A phenylalanine sits amid the binding site on the delta subunit of Streptococcus ATP synthase, on a largely helical surface where nonpolar side chains mix with threonines and acidic residues. The binder is a 76-residue miniprotein with two helices. All structures and changes in binding here are a computer model's predictions, not measurements.

Target sequence: MNKKTQALIEQYSKSLVEVAIEHKIVEKIQQEVAALIDIFETSELEGVLSSLAVSHDEKQHFVKTLQTSCSTYLVNFLEVIVQNEREALLYPILKSVDQELIKVNGQYPIQITTAVALSPEQKERLFDIAKTKLALPNGQLVEHIDPSIVGGFVVNANNKVIDASVRNQLHQFKMKLK

Starting binder: MDRRRRRRRRRRRRRRVRQRIRNLEVREEVLEILLELLERLARRSTDRQDREAFRVMRERVSANLKQIKKLLKAIR

Folding the sequences together gives this model.
């Protein structure tokens, strides 16, 4: 992706983020943007919107369909994208908006890895501890199961790692032996 | 005291469920339109690589559409 295209993506994404903050609808826009991202990631829509074999009218039809579950603010934003014929950039623009809104809300993903599935109560307790230790009170739980850690847990969020796994403890113990 | 909090939680949950259904219905519609478009693109393309790419994309979209239809059937 070239620098001019990246600058356009940032320009569009900042515009929607500013509207969301100004009108105090950050959570609503974030939910709507996340739903659109999910449609892109579970379909071939990005490839279609980027293809020269697809007419602008055909691309516009898809963007109009996406609007049916969007608030007026997001509809207006999507109409600007269509008017400027920037449908090929729509997915990267939405990804950029999501990342910026995460920062505004502090809703960083908190990735918790365990060797086996946790009970709902264990999960909630560990998640609460992770939110406190990482200072991410609005963080969002993402669970992973990886038997190779043997036991314990690993928490990864916002470039911070807490590795309290049995694997790590065994490794540290081995480092102490001659 | 706890009754008010429980009523608000139930209303929020129902709203979230209805929104998830609407989002899945939009996804279903997008996938249906995309299937028709990919078939048309495959027919009108003269490039063999493009025809193959559109056919592969159509197969992926069809599989995703089947999954969405199953999920909507289970929720409704």
């Amino acid at each position: 992706m070239n620098k001019k295209t990246q600058a356009l993506i940032e320009q569009y994404s900042k515009s929607l983020v500013e509207v969301a903050i100004e009108h105090k609808i950050v959570e609503k826009i974030q939910q709507e943007v996340a739903a659109l991202i999910d449609i892109f990631e579970t379909s071939e829509l990005e490839g279609v919107l980027s293809s020269l074999a697809v007419s602008h009218d055909e691309k516009q039809h898809f963007v109009k369909t996406l609007q049916t579950s969007c608030s007026t603010y997001l509809v207006n934003f999507l109409e600007v994208i269509v008017q400027n014929e920037r449908e090929a950039l729509l997915y990267p623009i939405l990804k950029s908006v999501d990342q910026e809104l995460i920062k505004v809300n502090g809703q960083y993903p908190i990735q918790i890895t365990t060797a086996v599935a946790l009970s709902p109560e264990q999960k909630e307790r560990l998640f609460d501890i992770a939110k406190t230790k990482l200072a991410l009170p609005n963080g969002q739980l993402v669970e992973h199961i990886d038997p190779s850690i043997v036991g314990g847990f690993v928490v990864n969020a916002n470039n911070k790692v807490i590795d309290a796994s049995v694997r790590n403890q065994l490794h540290q113990f081995k480092m102490k032996l001659k | 005291m706890d009754r008010r909090r429980r009523r608000r939680r139930r209303r929020r949950r129902r709203r979230r469920v209805r929104q998830r259904i609407r989002n899945l219905e939009v996804r279903e519609e997008v996938l249906e339109i995309l299937l028709e478009l990919l078939e048309r693109l495959a027919r009108r393309s003269t490039d063999r690589q493009d025809r193959e790419a559109f056919r592969v994309m159509r197969e992926r979209v069809s599989a995703n559409l089947k999954q969405i239809k199953k999920l909507l059937k289970a929720i409704r």

Each step makes substitutions in the parent, the best binder so far, and is judged against it.

Problem. V26, in the binder's first helix, only grazes target I39, T65, L66, T68 and S69. Predict the consequence of V26L for target engagement.

Solution. Probably stronger engagement, and this variant becomes the parent. L26 packs against target I39 and T65, suggesting that the longer nonpolar side chain spans a gap valine cannot.

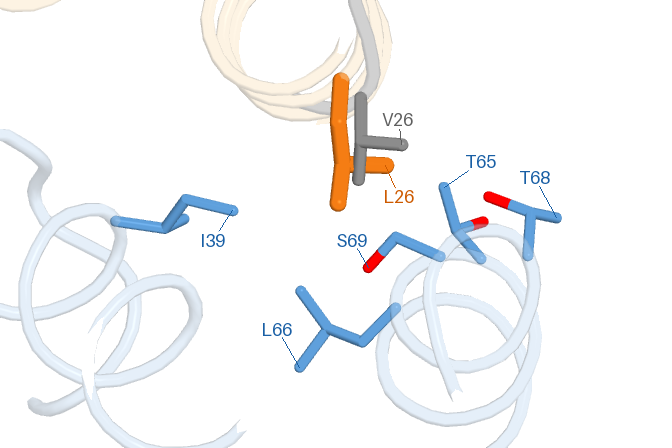
V26L near target I39, T65, L66, T68 and S69, with the old side chain gray, the new one orange and target residues blue. Throughout, dashed lines are the polar contacts of just the one model drawn; some don't hold up in repeat predictions, and the text doesn't count them.

Problem. Binder Q19 has no steady contact, L31 rests on target S43, and second-helix N64 hydrogen-bonds to the target's T42 backbone. Rate Q19R/L31N/N64H as a modification to predicted binding.

Solution. Beneficial, most likely, so all three carry forward. R19 stays unengaged. N31 adds a hydrogen bond to the target's T42 backbone, while H64 keeps its own and packs on target T42 and S43. Polar groups plausibly suit this exposed backbone, though no substitution is isolated.

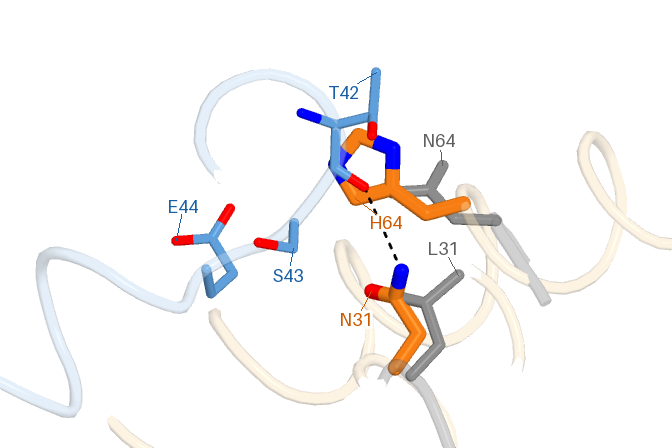
N64H and L31N beside target T42, S43 and E44.

Problem. Binder L26 packs on target I39 and T65, I33 on target H61 and F62, and V61 on target E44. Is L26A/I33M/V61I expected to outperform the parent?

Solution. No, it is predicted to underperform badly, and the parent stays. The model finds no reliable placement for it. Shrinking L26 may remove needed packing, but three substitutions share the result.

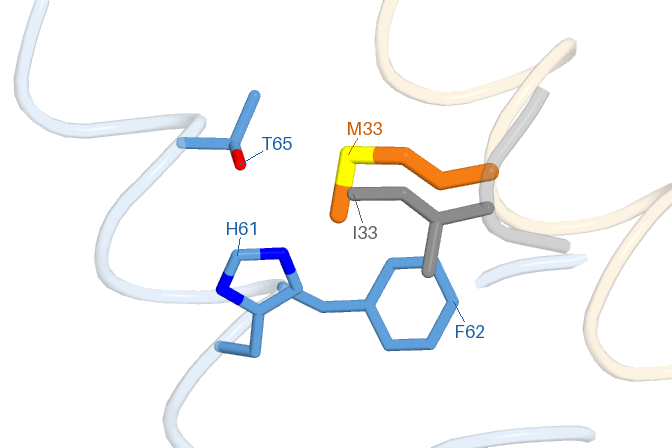
I33M with target H61, F62 and T65.

Problem. Binder L26 lies against target I39 and T65, while R60 packs on target E44 and forms a salt bridge with it. Predict the consequence of L26A/R60M.

Solution. Probably much weaker engagement, with no dependable docking, so the parent stands. L26A recurs in both collapses, which makes it a suspect, although methionine also forfeits the charge that pairs with target E44.

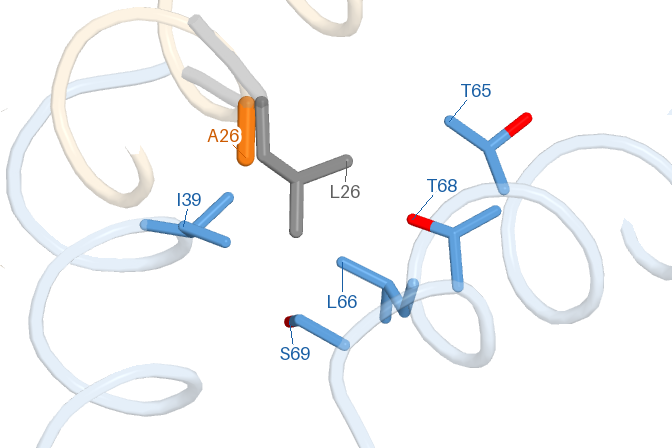
L26A amid target I39, T65, L66, T68 and S69.

Problem. Binder N23 brushes target A35, D38 and I39, and M57 packs on target E44. Rate N23T/M57L as a modification.

Solution. Very harmful to binding, most likely, and neither is kept. T23 remains peripheral, L57 still meets target E44, and binder N31 loses its hydrogen bond to the target's T42 backbone. These modest changes hardly explain so large a drop.

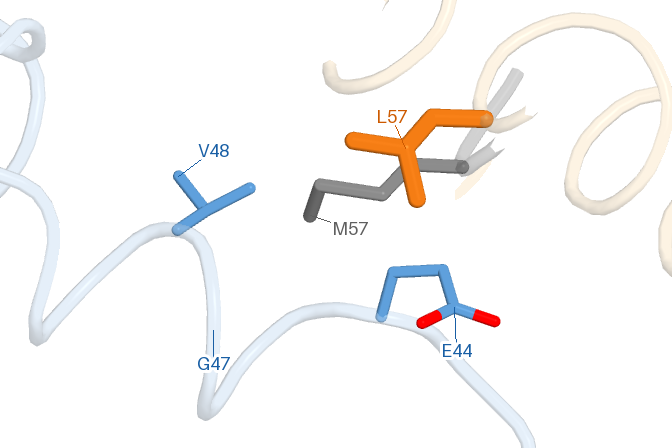
M57L near target E44, G47 and V48.

Problem. Binder I33 packs on target H61 and F62, and F54 just reaches target A53. Is I33M/F54Y expected to outperform the parent?

Solution. Yes, it is predicted to bind better and becomes the parent. M33 adds target T65 to its contacts, binder L37 gains target V48, and Y54 stays marginal. Flexible methionine may fit this patch better, though it is not tested alone. Its presence in an earlier collapse shows how companions can obscure a substitution.

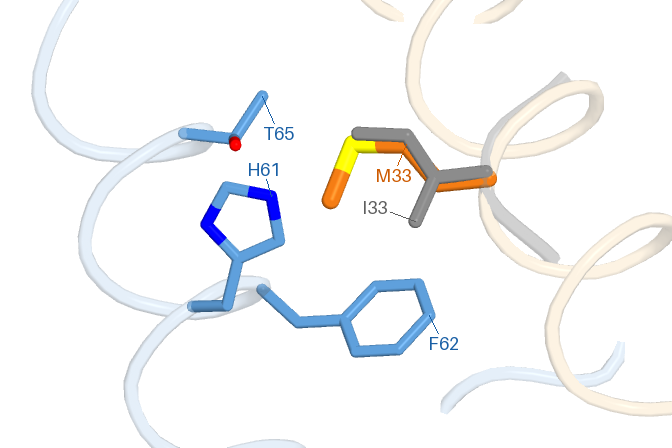
I33M against target H61, F62 and T65.

Problem. Binder L34 packs on target E44, L45, V48 and F62, L37 on target V48, V54, E58 and F62, and M57 on target E44. Predict the consequence of L34K/L37I/M57L.

Solution. Probably weaker engagement, leaving the parent in place. K34 hydrogen-bonds to the target's S43 backbone but gives up packing on target E44 and L45. I37 loses target V48, and L57 has no steady partner. One hydrogen bond may not repay thinner packing and a charge in this greasy center.

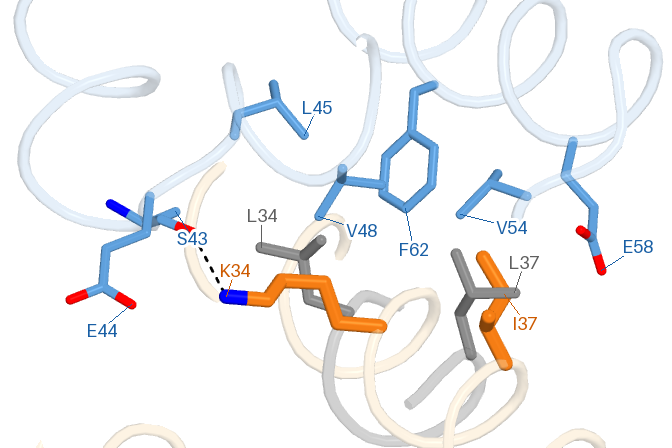
L34K and L37I with target S43, E44, L45, V48, V54, E58 and F62.

Problem. Binder R27 pairs with target D38, packs on I39 and hydrogen-bonds to T42. Binder M33 and L37 both meet target F62 and its neighbors. Rate R27H/M33F/L37P as a modification.

Solution. Severely harmful, most likely, and the parent remains. No trustworthy complex emerges. Proline probably disrupts the first helix, but histidine's shorter reach and phenylalanine's bulk could contribute.

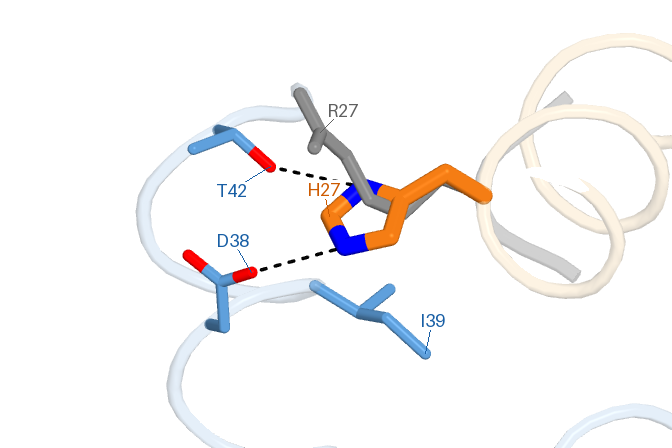
R27H beside target D38, I39 and T42.

Problem. Binder L26 sits against target I39 and T65. Is L26H expected to outperform the parent?

Solution. No, it is predicted to underperform and is dropped. H26 packs on target I39 and L66 and hydrogen-bonds to the target's T65 backbone. Even with that bond, a flat polar ring seems less suited than leucine to this mostly nonpolar spot.

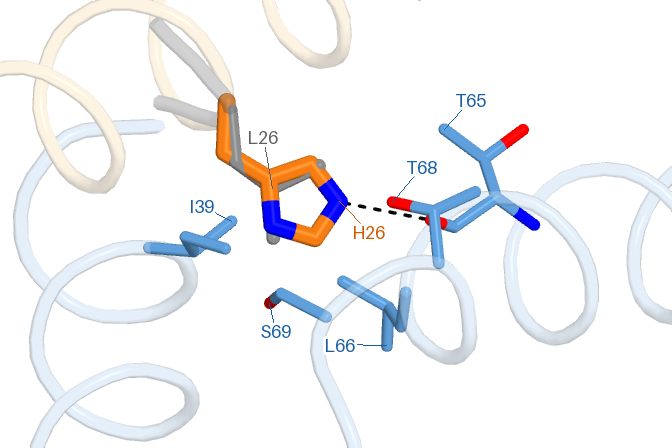
L26H among target I39, T65, L66, T68 and S69.

Problem. Binder R5 and R9, early in the first helix, have no lasting target contacts. Predict the consequence of R5G/R9T.

Solution. Probably little change in engagement, and the parent is retained. Neither replacement engages the target, so this end of the helix appears to matter little to the interface.

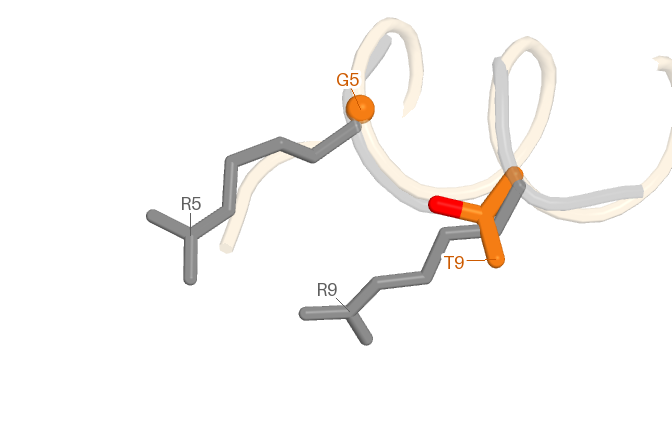
R9T and R5G, with the old binder laid onto the new pose and no target residue close enough to draw.

Problem. Binder R5 has no steady partner, E29 packs on target T65, and M33 covers target H61, F62 and T65. Rate R5H/E29P/M33Q as a modification.

Solution. Harmful, most likely, so none is kept. H5 is unengaged, P29 and Q33 preserve the local packing, and Q33 adds a hydrogen bond to target T65. However, binder R27 loses its salt bridge to target D38, and H64 its bond to the target's T42 backbone. Proline may distort the helix, and glutamine may be too polar beside target F62.

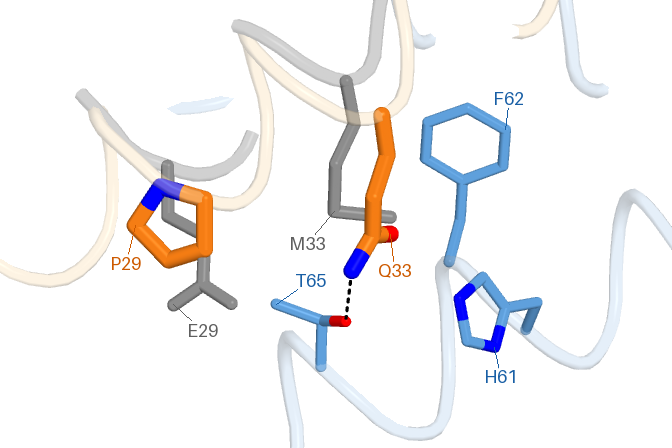
M33Q and E29P near target H61, F62 and T65.

Problem. Binder R8 has no steady contact, L38 skims target V48, and H64 bonds to the target's T42 backbone while packing on T42 and S43. Is R8M/L38F/H64K expected to outperform the parent?

Solution. Yes, predicted binding improves, making this the parent. F38 packs on target E44 and V48, K64 keeps the backbone bond, and M8 stays unengaged. The larger ring may fill spare room, although it shares the credit and binder L34, L37 and L41 each shed a contact.

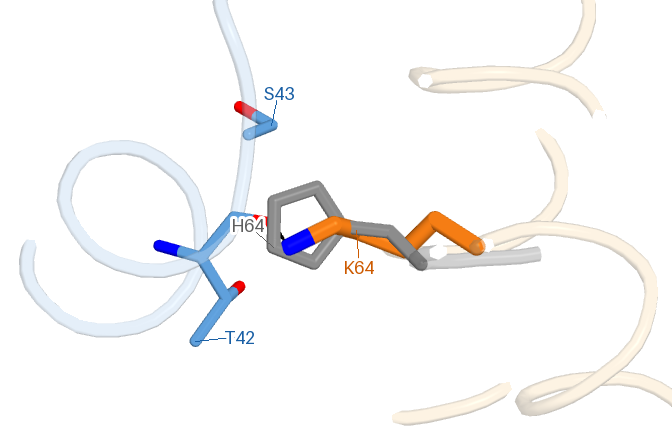
H64K beside target T42 and S43.

Problem. Binder L37 now packs on target V48, V54 and F62. Predict the consequence of L37I.

Solution. Probably weaker engagement, so leucine stays. I37 keeps target F62 but trades V48 and V54 for E58. Binder R44 also loses its links to target E58 and the A53 backbone. The isomers are equal in size, so branching closer to the backbone presumably spoils the fit.

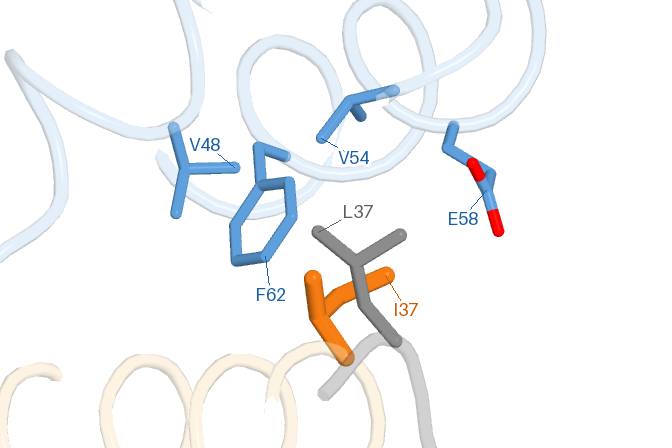
L37I with target V48, V54, E58 and F62.

Problem. Binder N23 grazes target A35 and I39, R27 packs on target I39 and hydrogen-bonds to T42, and K64 bonds to the target's T42 backbone. Rate N23T/R27I/K64H as a modification.

Solution. Harmful, most likely, and the parent holds. T23 packs on target A35, I27 packs on target D38 and I39, and binder R20 pairs with target D38. Yet both hydrogen bonds to target T42 vanish, a plausible cost. H64 made its bond in earlier parents, so context seems to matter.

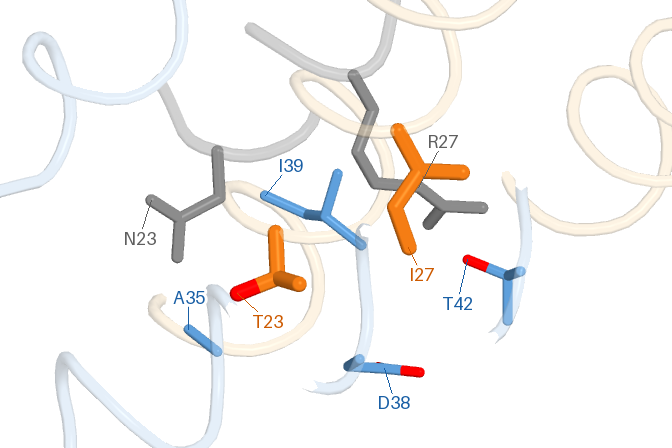
R27I and N23T near target A35, D38, I39 and T42.

Problem. Binder R40 forms a salt bridge with target E58, and L41 packs on target A53. Is R40I/L41E expected to outperform the parent?

Solution. No, it is predicted to bind far worse and is discarded. I40 has no steady contact, and E41 brings negative charge close to target E58. Exchanging attraction for repulsion is the likely cause, compounded by binder R44 losing its bond to the target's A53 backbone.

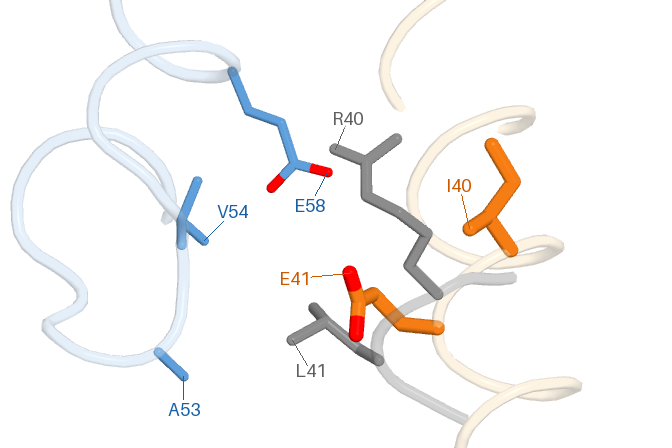
L41E and R40I beside target A53, V54 and E58.

Problem. Binder F38 packs on target E44 and V48, R44 links to target E58 and the A53 backbone, and Y54 lightly touches target A53. Predict the consequence of F38P/R44I/Y54R.

Solution. Probably far weaker engagement, and the parent stays. The model cannot place this variant with confidence. Proline may break the helix, and isoleucine cannot make arginine's polar links, but their effects are inseparable here.

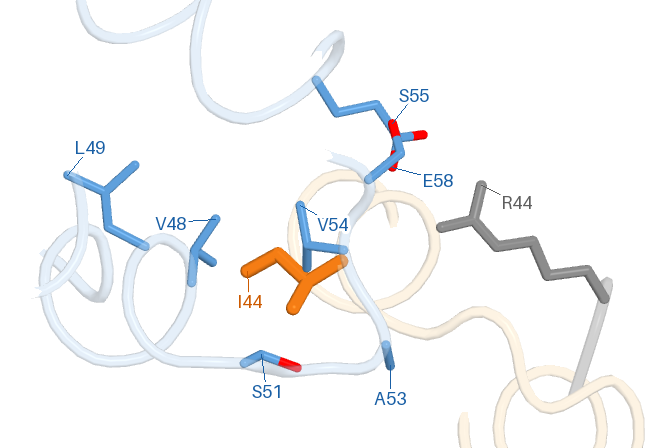
R44I, with the variant laid onto the earlier design's pose, near target V48, L49, S51, A53, V54, S55 and E58.

Problem. Binder L26 packs on target I39, T65 and L66, F38 on target E44 and V48, and R40 pairs with target E58. Rate L26N/F38I/R40N as a modification.

Solution. Very harmful, most likely, so none carries forward. N26 exchanges its packing for a hydrogen bond to target S69, I38 has no steady contact, and N40 scarcely reaches target E58. Losing two packing sites and a salt bridge together plausibly explains the fall.

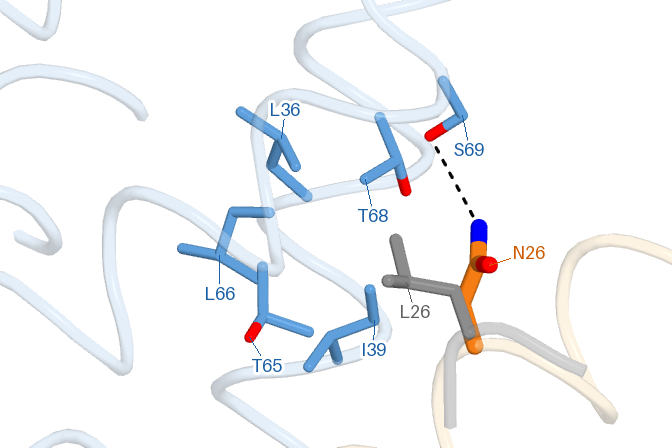
L26N amid target L36, I39, T65, L66, T68 and S69.

The best design overall comes from the R8M/L38F/H64K step. It differs from the start by R8M/Q19R/V26L/L31N/I33M/L38F/F54Y/N64K and is predicted to bind far better, through a confidently modelled interface.

Final binder: MDRRRRRMRRRRRRRRVRRRIRNLELREEVNEMLLELFERLARRSTDRQDREAYRVMRERVSAKLKQIKKLLKAIR

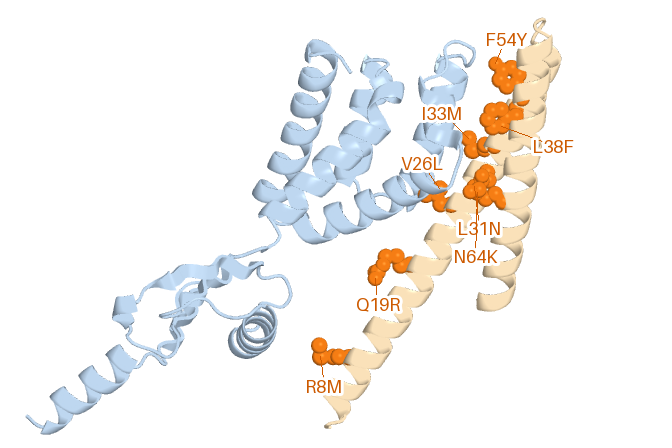
The whole final complex, with the target pale blue, the binder pale orange and side chains that differ from the start as orange spheres.

The predictions favor a nonpolar stripe along the binder's first helix, with L26 against target I39, T65 and L66, and M33, L34, L37 and F38 over the patch around target F62 and V48. Single substitutions support leucine at binder positions 26 and 37, while other preferences rest on combined changes and contacts. At the rim, the model favors positive charge, with binder R40 and R44 facing target E58 and binder R60 facing target E44, plus hydrogen-bond donors at binder positions 27 and 64 for target T42. It disfavors small or polar replacements in the stripe, isoleucine at binder position 37, proline within the contacting helix, and negative charge near target E58.